# Editing a nanobody against a DUF2935 protein

Target, a DUF2935 domain-containing protein from Neobacillus massiliamazoniensis: MTPTFFNHMVNETEEAMRVFAALTSSQLPSPGPTIHQHLLWLQTAYGHAAGLTDEFDLVEKSWKNKSSEFEWYFQTFYIKAVGLAGYMRTQLAEFPALRRFNQEVNTILLLFMKFLSEVEELFAGKELQATFSQLILDHMYREECYYLTKLSQAAAGVPCPNCDPTKPRAGY

Starting nanobody, numbered sequentially along its chain: QVQLVESGGGLVQAGGSLRLSCAASGFTSPRRLTYWYRQAPGKEREWVAAIGWRIPLTEYADSVKGRFTISRDNAKNTVYLQMNSLKPEDTAVYYCYVRSRGSYWGQGTQVTVSA

Folding the sequences together gives this model.
Amino acid sequence: MTPTFFNHMVNETEEAMRVFAALTSSQLPSPGPTIHQHLLWLQTAYGHAAGLTDEFDLVEKSWKNKSSEFEWYFQTFYIKAVGLAGYMRTQLAEFPALRRFNQEVNTILLLFMKFLSEVEELFAGKELQATFSQLILDHMYREECYYLTKLSQAAAGVPCPNCDPTKPRAGY
Amino acid sequence: QVQLVESGGGLVQAGGSLRLSCAASGFTSPRRLTYWYRQAPGKEREWVAAIGWRIPLTEYADSVKGRFTISRDNAKNTVYLQMNSLKPEDTAVYYCYVRSRGSYWGQGTQVTVSA
Repeated sequence: MTPTFFNHMVNETEEAMRVFAALTSSQLPSPGPTIHQHLLWLQTAYGHAAGLTDEFDLVEKSWKNKSSEFEWYFQTFYIKAVGLAGYMRTQLAEFPALRRFNQEVNTILLLFMKFLSEVEELFAGKELQATFSQLILDHMYREECYYLTKLSQAAAGVPCPNCDPTKPRAGY
Repeated sequence: QVQLVESGGGLVQAGGSLRLSCAASGFTSPRRLTYWYRQAPGKEREWVAAIGWRIPLTEYADSVKGRFTISRDNAKNTVYLQMNSLKPEDTAVYYCYVRSRGSYWGQGTQVTVSA
């Protein structure tokens, strides 16, 4: 497991513990500001893309190039999120740049989830050489779906995603 | 200098079709996400469709799925939006938007769909 994947698991565990703590105290968990969701989950998305790049076999250069392009976009979006977080110290509400950023993130996540579905399908059909598993690909997909769900709850301009983060996509 | 030039807007009757173009110049990187957005009078700008440069994947807003198709011609550095089965609700200024290292907007092209 790479350090990037380990950091994902820690972040996911921390979010789950926060939700459980809220539920056991009879309090509903708050969604938090959208910028906090971005700072948390863009690192996770970057780690998913970087992990795919590392785990595609060397002969799968075309697929490595595609996942590497997602790495670059997620890193670029994370840097933007850090910049926007600086503005939040002086503005405690939504502003136009953040609304546009929320829509951009929604779009890149939908594209990445479609990419994960394509990889998953080809891997299940034994048409790709890689060291990841179908279980890991489904986990990545559901975490991106969770990110979109949190974003749609916190941002009025982001539609509720057409996915369920609690349901494994690998069927019987 | 980066430039985005939209074209292909106009007046069309409901049920008709239009093809919008976004010609890009001045980019030094192939890593570009290209989006179409639209803004109707009195409404906020909304996302319509997106396409990557090396990633051949596309996505669409629910309101246009099945009617609109985004595509690209890399030799011409141009992204297209084919709009079919147009409805009066599609009336808006359509904007090309590119995310690379920076972000860039075109000036927009008007699409008007009459009943």

All structures and binding effects here were predicted by computation, not measured.

## 1. R31K

Binder R31, in CDR1, rested against target W72. The short version for R31K was likely no change in binding, so the starting design remained the incumbent, the best so far.

Lysine kept the W72 contact, suggesting that either long, basic side chain would serve. Elsewhere, binder W53 gained a backbone hydrogen bond to target E69, and binder E59 lost its salt bridge to target K114.

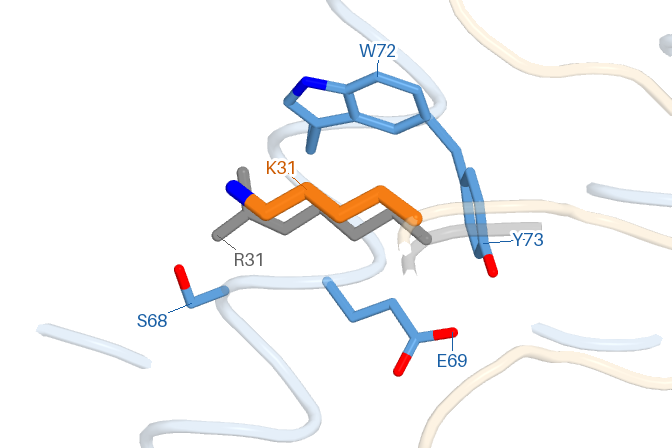
R31K near target E69, W72 and Y73, with the old side chain gray, the new one orange and target residues blue. Each close-up shows one of several predicted models, with close polar atoms joined by dashes; the text counts only contacts that most of the models share.

## 2. L33Y

Binder L33, also in CDR1, packed against target Y73 and I108. Were the binder to take on L33Y, the predicted result would be a large loss of binding, and the edit was dropped.

No reliable bound arrangement emerged. Tyrosine's rigid ring and hydroxyl may have been too much for a largely nonpolar space that accommodated leucine.

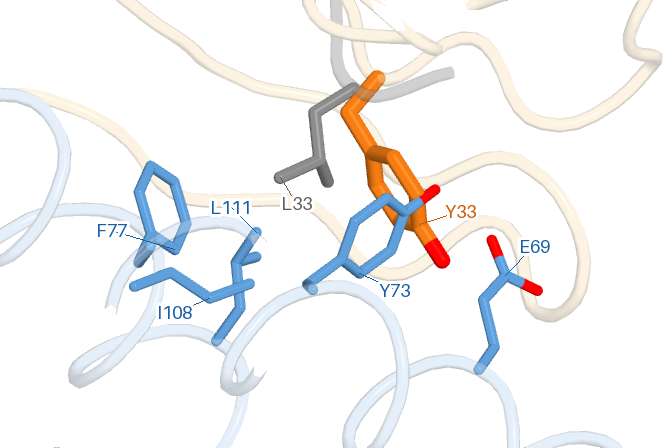
L33Y superimposed on the incumbent's pose, with target Y73, F77, I108 and L111.

## 3. S100I

Binder S100, in CDR3, only grazed target W72 and T76. S100I weakened predicted binding and was not kept.

Isoleucine merely brushed T76, adding hydrophobic bulk with little to bury it against. Binder R32 also lost its backbone hydrogen bond to target Y73, which may have contributed, although binder W53 gained one to target E69.

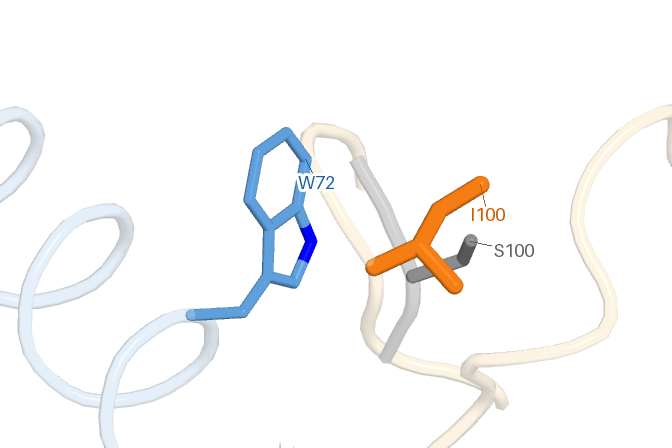
S100I beside target W72.

## 4. R31W

This edit put an aromatic ring where binder R31 met target W72. The R31W variant was predicted to associate with the target about as readily as the incumbent, which stayed.

Tryptophan spread across target E69, W72 and Y73, and binder Y35 and W53 gained hydrogen bonds. Since arginine, lysine and tryptophan fared alike, position 31 appeared tolerant, and broader contact alone brought no benefit.

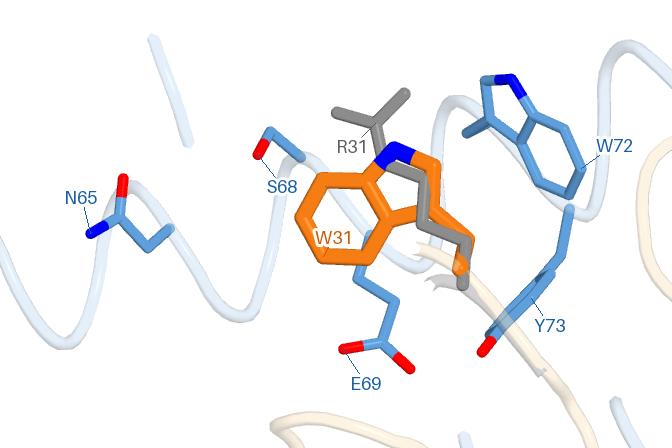
R31W with target N65, S68, E69, W72 and Y73.

## 5. Y97N

Binder Y97, in CDR3, both packed against and hydrogen-bonded to target E104. The Y97N variant's affinity was estimated to be far below the incumbent's, and it was set aside.

The complex could not be modelled with confidence. Asparagine can form hydrogen bonds, but it probably lacked the reach to meet E104, and it offered no ring for packing.

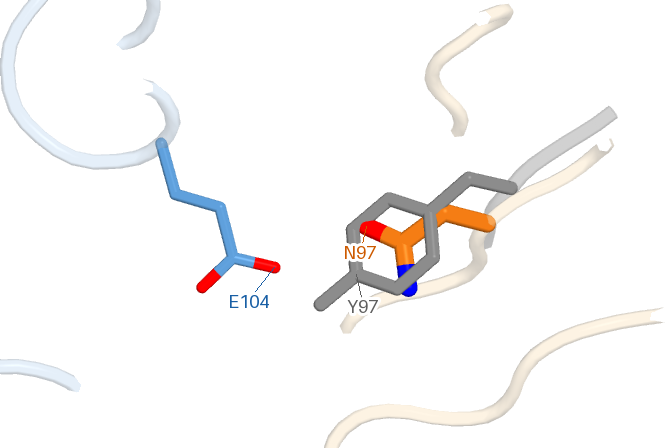
Y97N and target E104.

## 6. Y35K

Binder Y35, in CDR1, lay against target T107. In short, Y35K likely meant much worse binding, so it was discarded.

The prediction settled on no dependable pose. A plausible reading is that a flexible, charged chain could not replace a flat ring against the helix, even with acidic target E104 nearby.

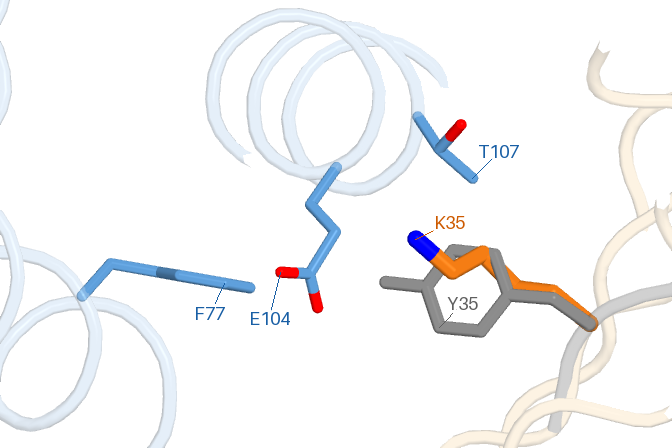
Y35K superimposed on the incumbent's pose, with target F77, E104 and T107.

## 7. L33I

This edit swapped binder L33, against target Y73 and I108, for its isomer. With L33I, the binder was expected to bind better, and this design became the incumbent.

Isoleucine touched the same two residues, while binder R54 gained a salt bridge to target E69. Branching closer to the backbone may have improved the fit or steadied the loop. Together with L33Y, this suggested a preference for a compact aliphatic side chain.

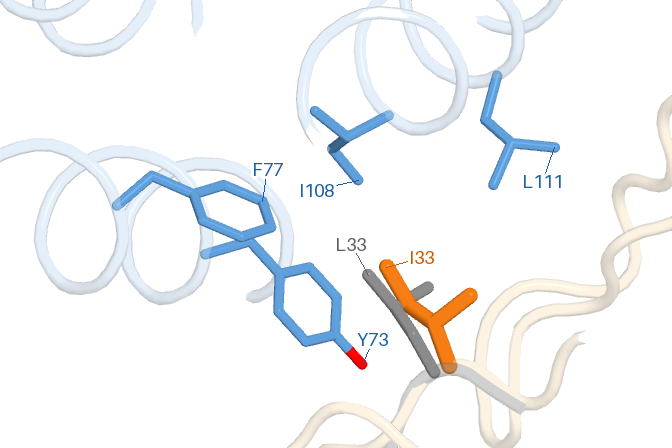
L33I among target Y73, F77, I108 and L111.

## 8. P56D

Binder P56, in CDR2, packed against target K66. P56D strengthened modelled binding and joined L33I in the incumbent.

Aspartate made no lasting contact with the target, so the contacts did not explain the gain. Removing proline may have relaxed the loop, or the negative charge may have been attracted to K66 from a distance.

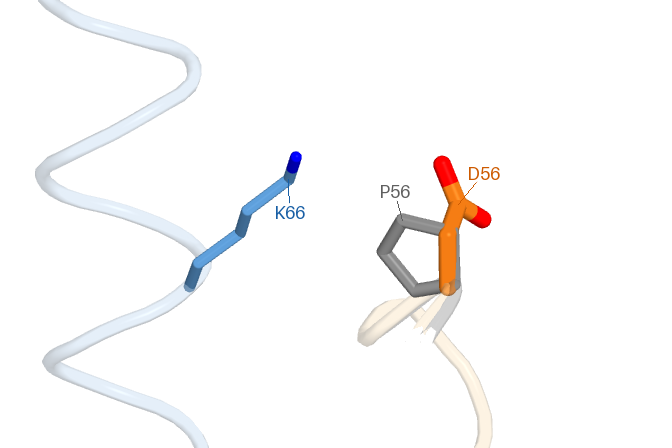
P56D near target K66.

## 9. R101G

In the incumbent, binder R101 of CDR3 made only glancing contact with target W72, T76 and I79. The R101G variant was predicted to associate about as readily, and arginine was retained.

Glycine still skimmed W72 and T76, and binder I33 picked up target L111. The arginine side chain apparently contributed little.

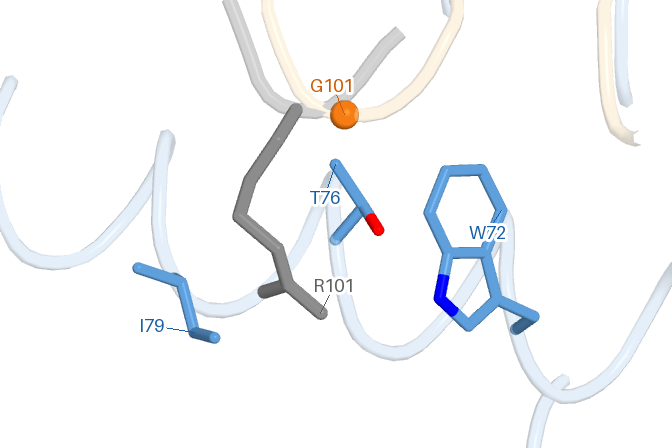
R101G with target W72, T76 and I79.

## 10. E59Y

Binder E59, in CDR2, packed against target L110, L111 and K114 and formed a salt bridge with that lysine. Estimated affinity for E59Y fell far below the incumbent's, and the edit was rejected.

Tyrosine kept both leucines but lost K114 altogether. The salt bridge had also vanished in design 1 at no evident cost, so its loss was probably not the whole explanation. The bulkier ring may have fitted poorly.

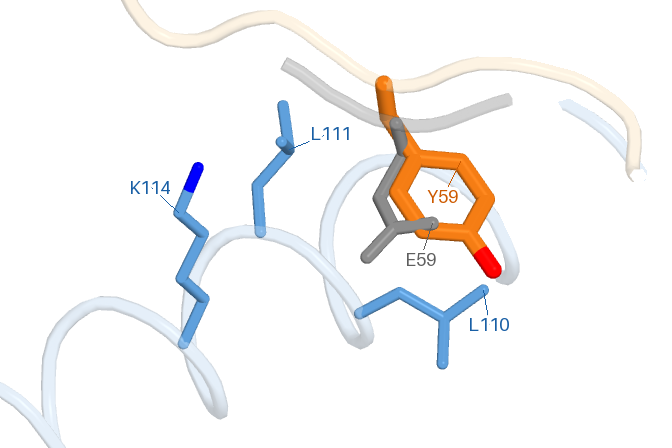
E59Y with target L110, L111 and K114.

## 11. L57I

Binder L57, in CDR2, sat against target K114 and F115. The verdict on L57I was likely worse binding, so leucine stayed.

Isoleucine kept both partners and added target L111 and E118, while binder W47 reached target L110. The extra contacts did not account for the decline. Perhaps the branching that suited position 33 strained the loop here.

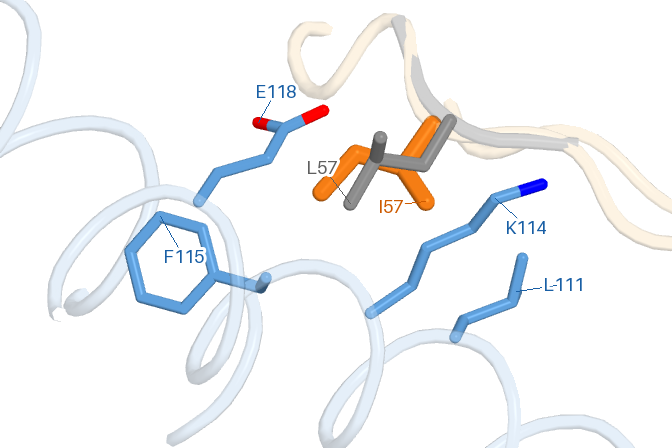
L57I with target L111, K114, F115 and E118.

## 12. R101W

This edit enlarged binder R101, which lightly touched target W72, T76 and I79. Adopting R101W was predicted to cost a great deal of binding, and the incumbent stood.

Tryptophan did pack against W72, so the loss was not obvious from its contacts. Because glycine had been tolerated, an awkwardly placed ring seemed a likelier cause than the missing charge.

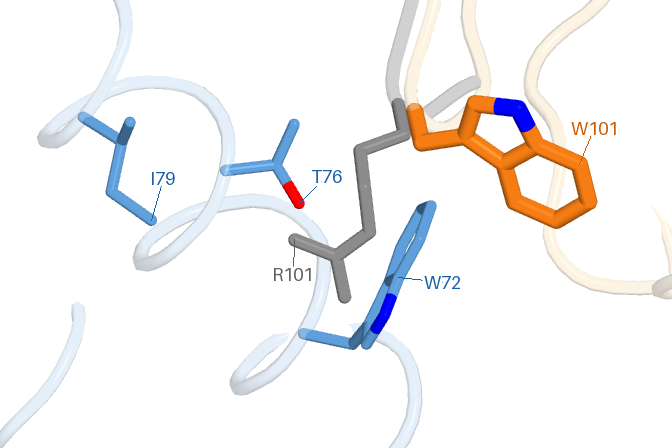
R101W with target W72, T76 and I79.

## 13. G52R

Binder G52, in CDR2, had no persistent contact with the target. G52R sharply weakened predicted binding and was not carried forward.

No trustworthy pose was found. The position faced target F70, Y73 and L111, where a long, charged side chain would probably have been costly to bury.

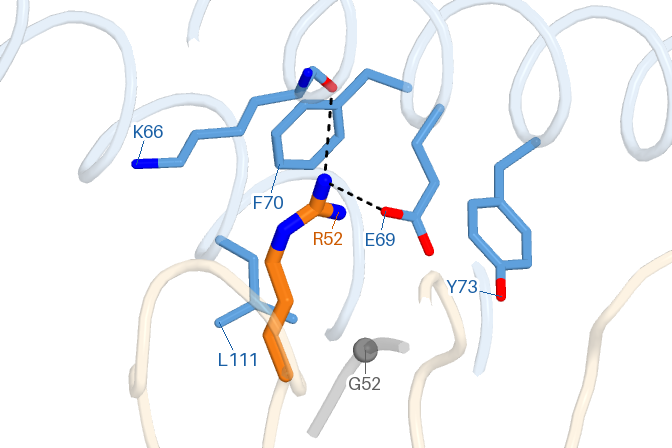
G52R with target K66, E69, F70, Y73 and L111.

## 14. G52L

This edit gave binder G52, still without a steady partner, an aliphatic side chain. The G52L variant was predicted to associate more readily than the incumbent and replaced it, carrying L33I/G52L/P56D.

Leucine packed against target F70, Y73 and L111, apparently filling a hydrophobic gap that glycine left empty and arginine did not suit. Binder L57 gained target F70, and binder R31 formed a salt bridge with target E69. The improvement came even though binder I33 lost target I108 and binder E59 lost target K114.

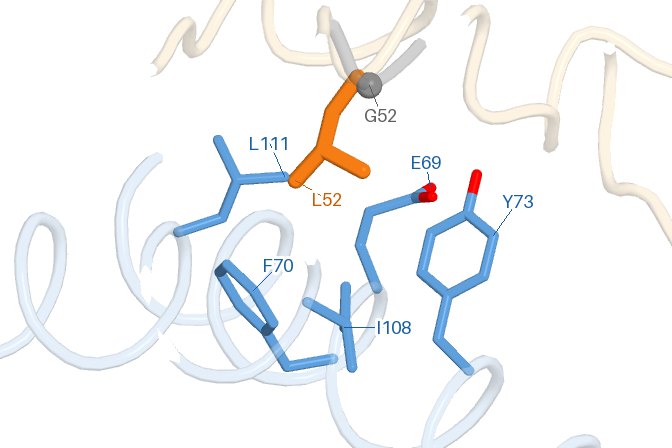
G52L among target E69, F70, Y73, I108 and L111.

## 15. T58S

Binder T58, in CDR2, made a backbone hydrogen bond to target K114. Estimated affinity for T58S was close to the incumbent's, and threonine remained.

Serine preserved the bond, as expected for a main-chain interaction, so threonine's methyl group seemed dispensable. Binder I33 gained target F77, while binder E59 lost target L110.

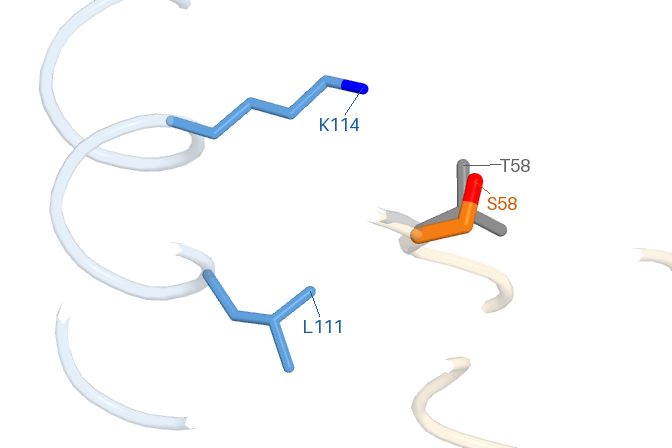
T58S with target L111 and K114.

## 16. R54K

Binder R54, in CDR2, packed against target E69 and formed a salt bridge with it. R54K likely made no difference to binding and was not adopted.

Lysine reproduced both interactions, suggesting that either positive side chain could pair with this glutamate.

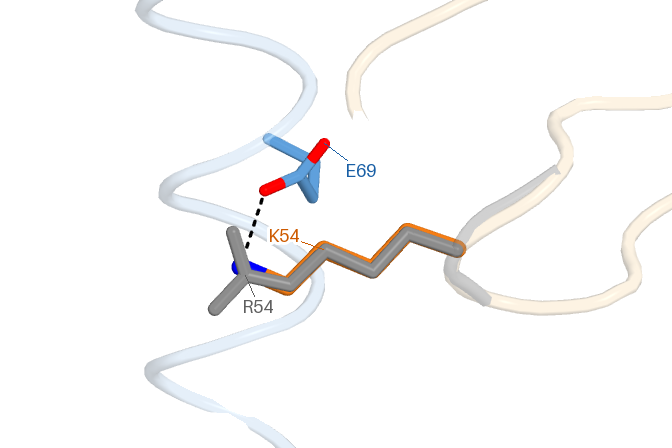
R54K beside target E69.

## What the predictions favored

The best design was L33I/G52L/P56D, which had a confidently modelled interface and was predicted to bind far better than the starting nanobody.

Final sequence: QVQLVESGGGLVQAGGSLRLSCAASGFTSPRRITYWYRQAPGKEREWVAAILWRIDLTEYADSVKGRFTISRDNAKNTVYLQMNSLKPEDTAVYYCYVRSRGSYWGQGTQVTVSA

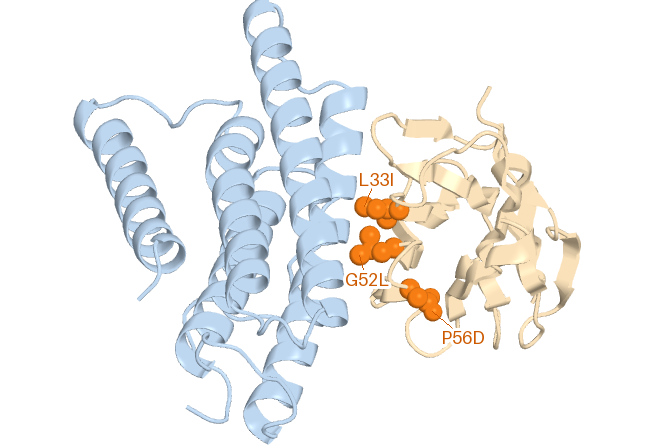
The final complex, with the target pale blue, the binder pale orange and the side chains changed by L33I/G52L/P56D as orange spheres.

The predictions favored medium-sized aliphatic side chains against the target's helical patch of F70, Y73, L111 and F115. In the binder, that meant isoleucine at 33 and leucine at 52 and 57, with the choice of isomer mattering at both 33 and 57. They also favored keeping binder Y35 and Y97 against target T107 and E104, the latter also salt-bridged by binder R99, which was never edited.

Around that core, either arginine or lysine at binder 54 suited target E69. Glutamate was preferred to tyrosine at 59, and aspartate to proline at 56, for reasons that remained uncertain. Binder R32 and T58 supplied backbone hydrogen bonds to target Y73 and K114, with serine serving equally at 58, while position 31 accepted basic or aromatic side chains.

The edits to avoid, by these predictions, were those that put arginine into the hydrophobic gap at binder 52, a large ring at 33, 59 or 101, or isoleucine at 100, and those that traded either key tyrosine for a polar side chain without a ring. Added contacts did not reliably help, and shape and chemistry appeared to matter more.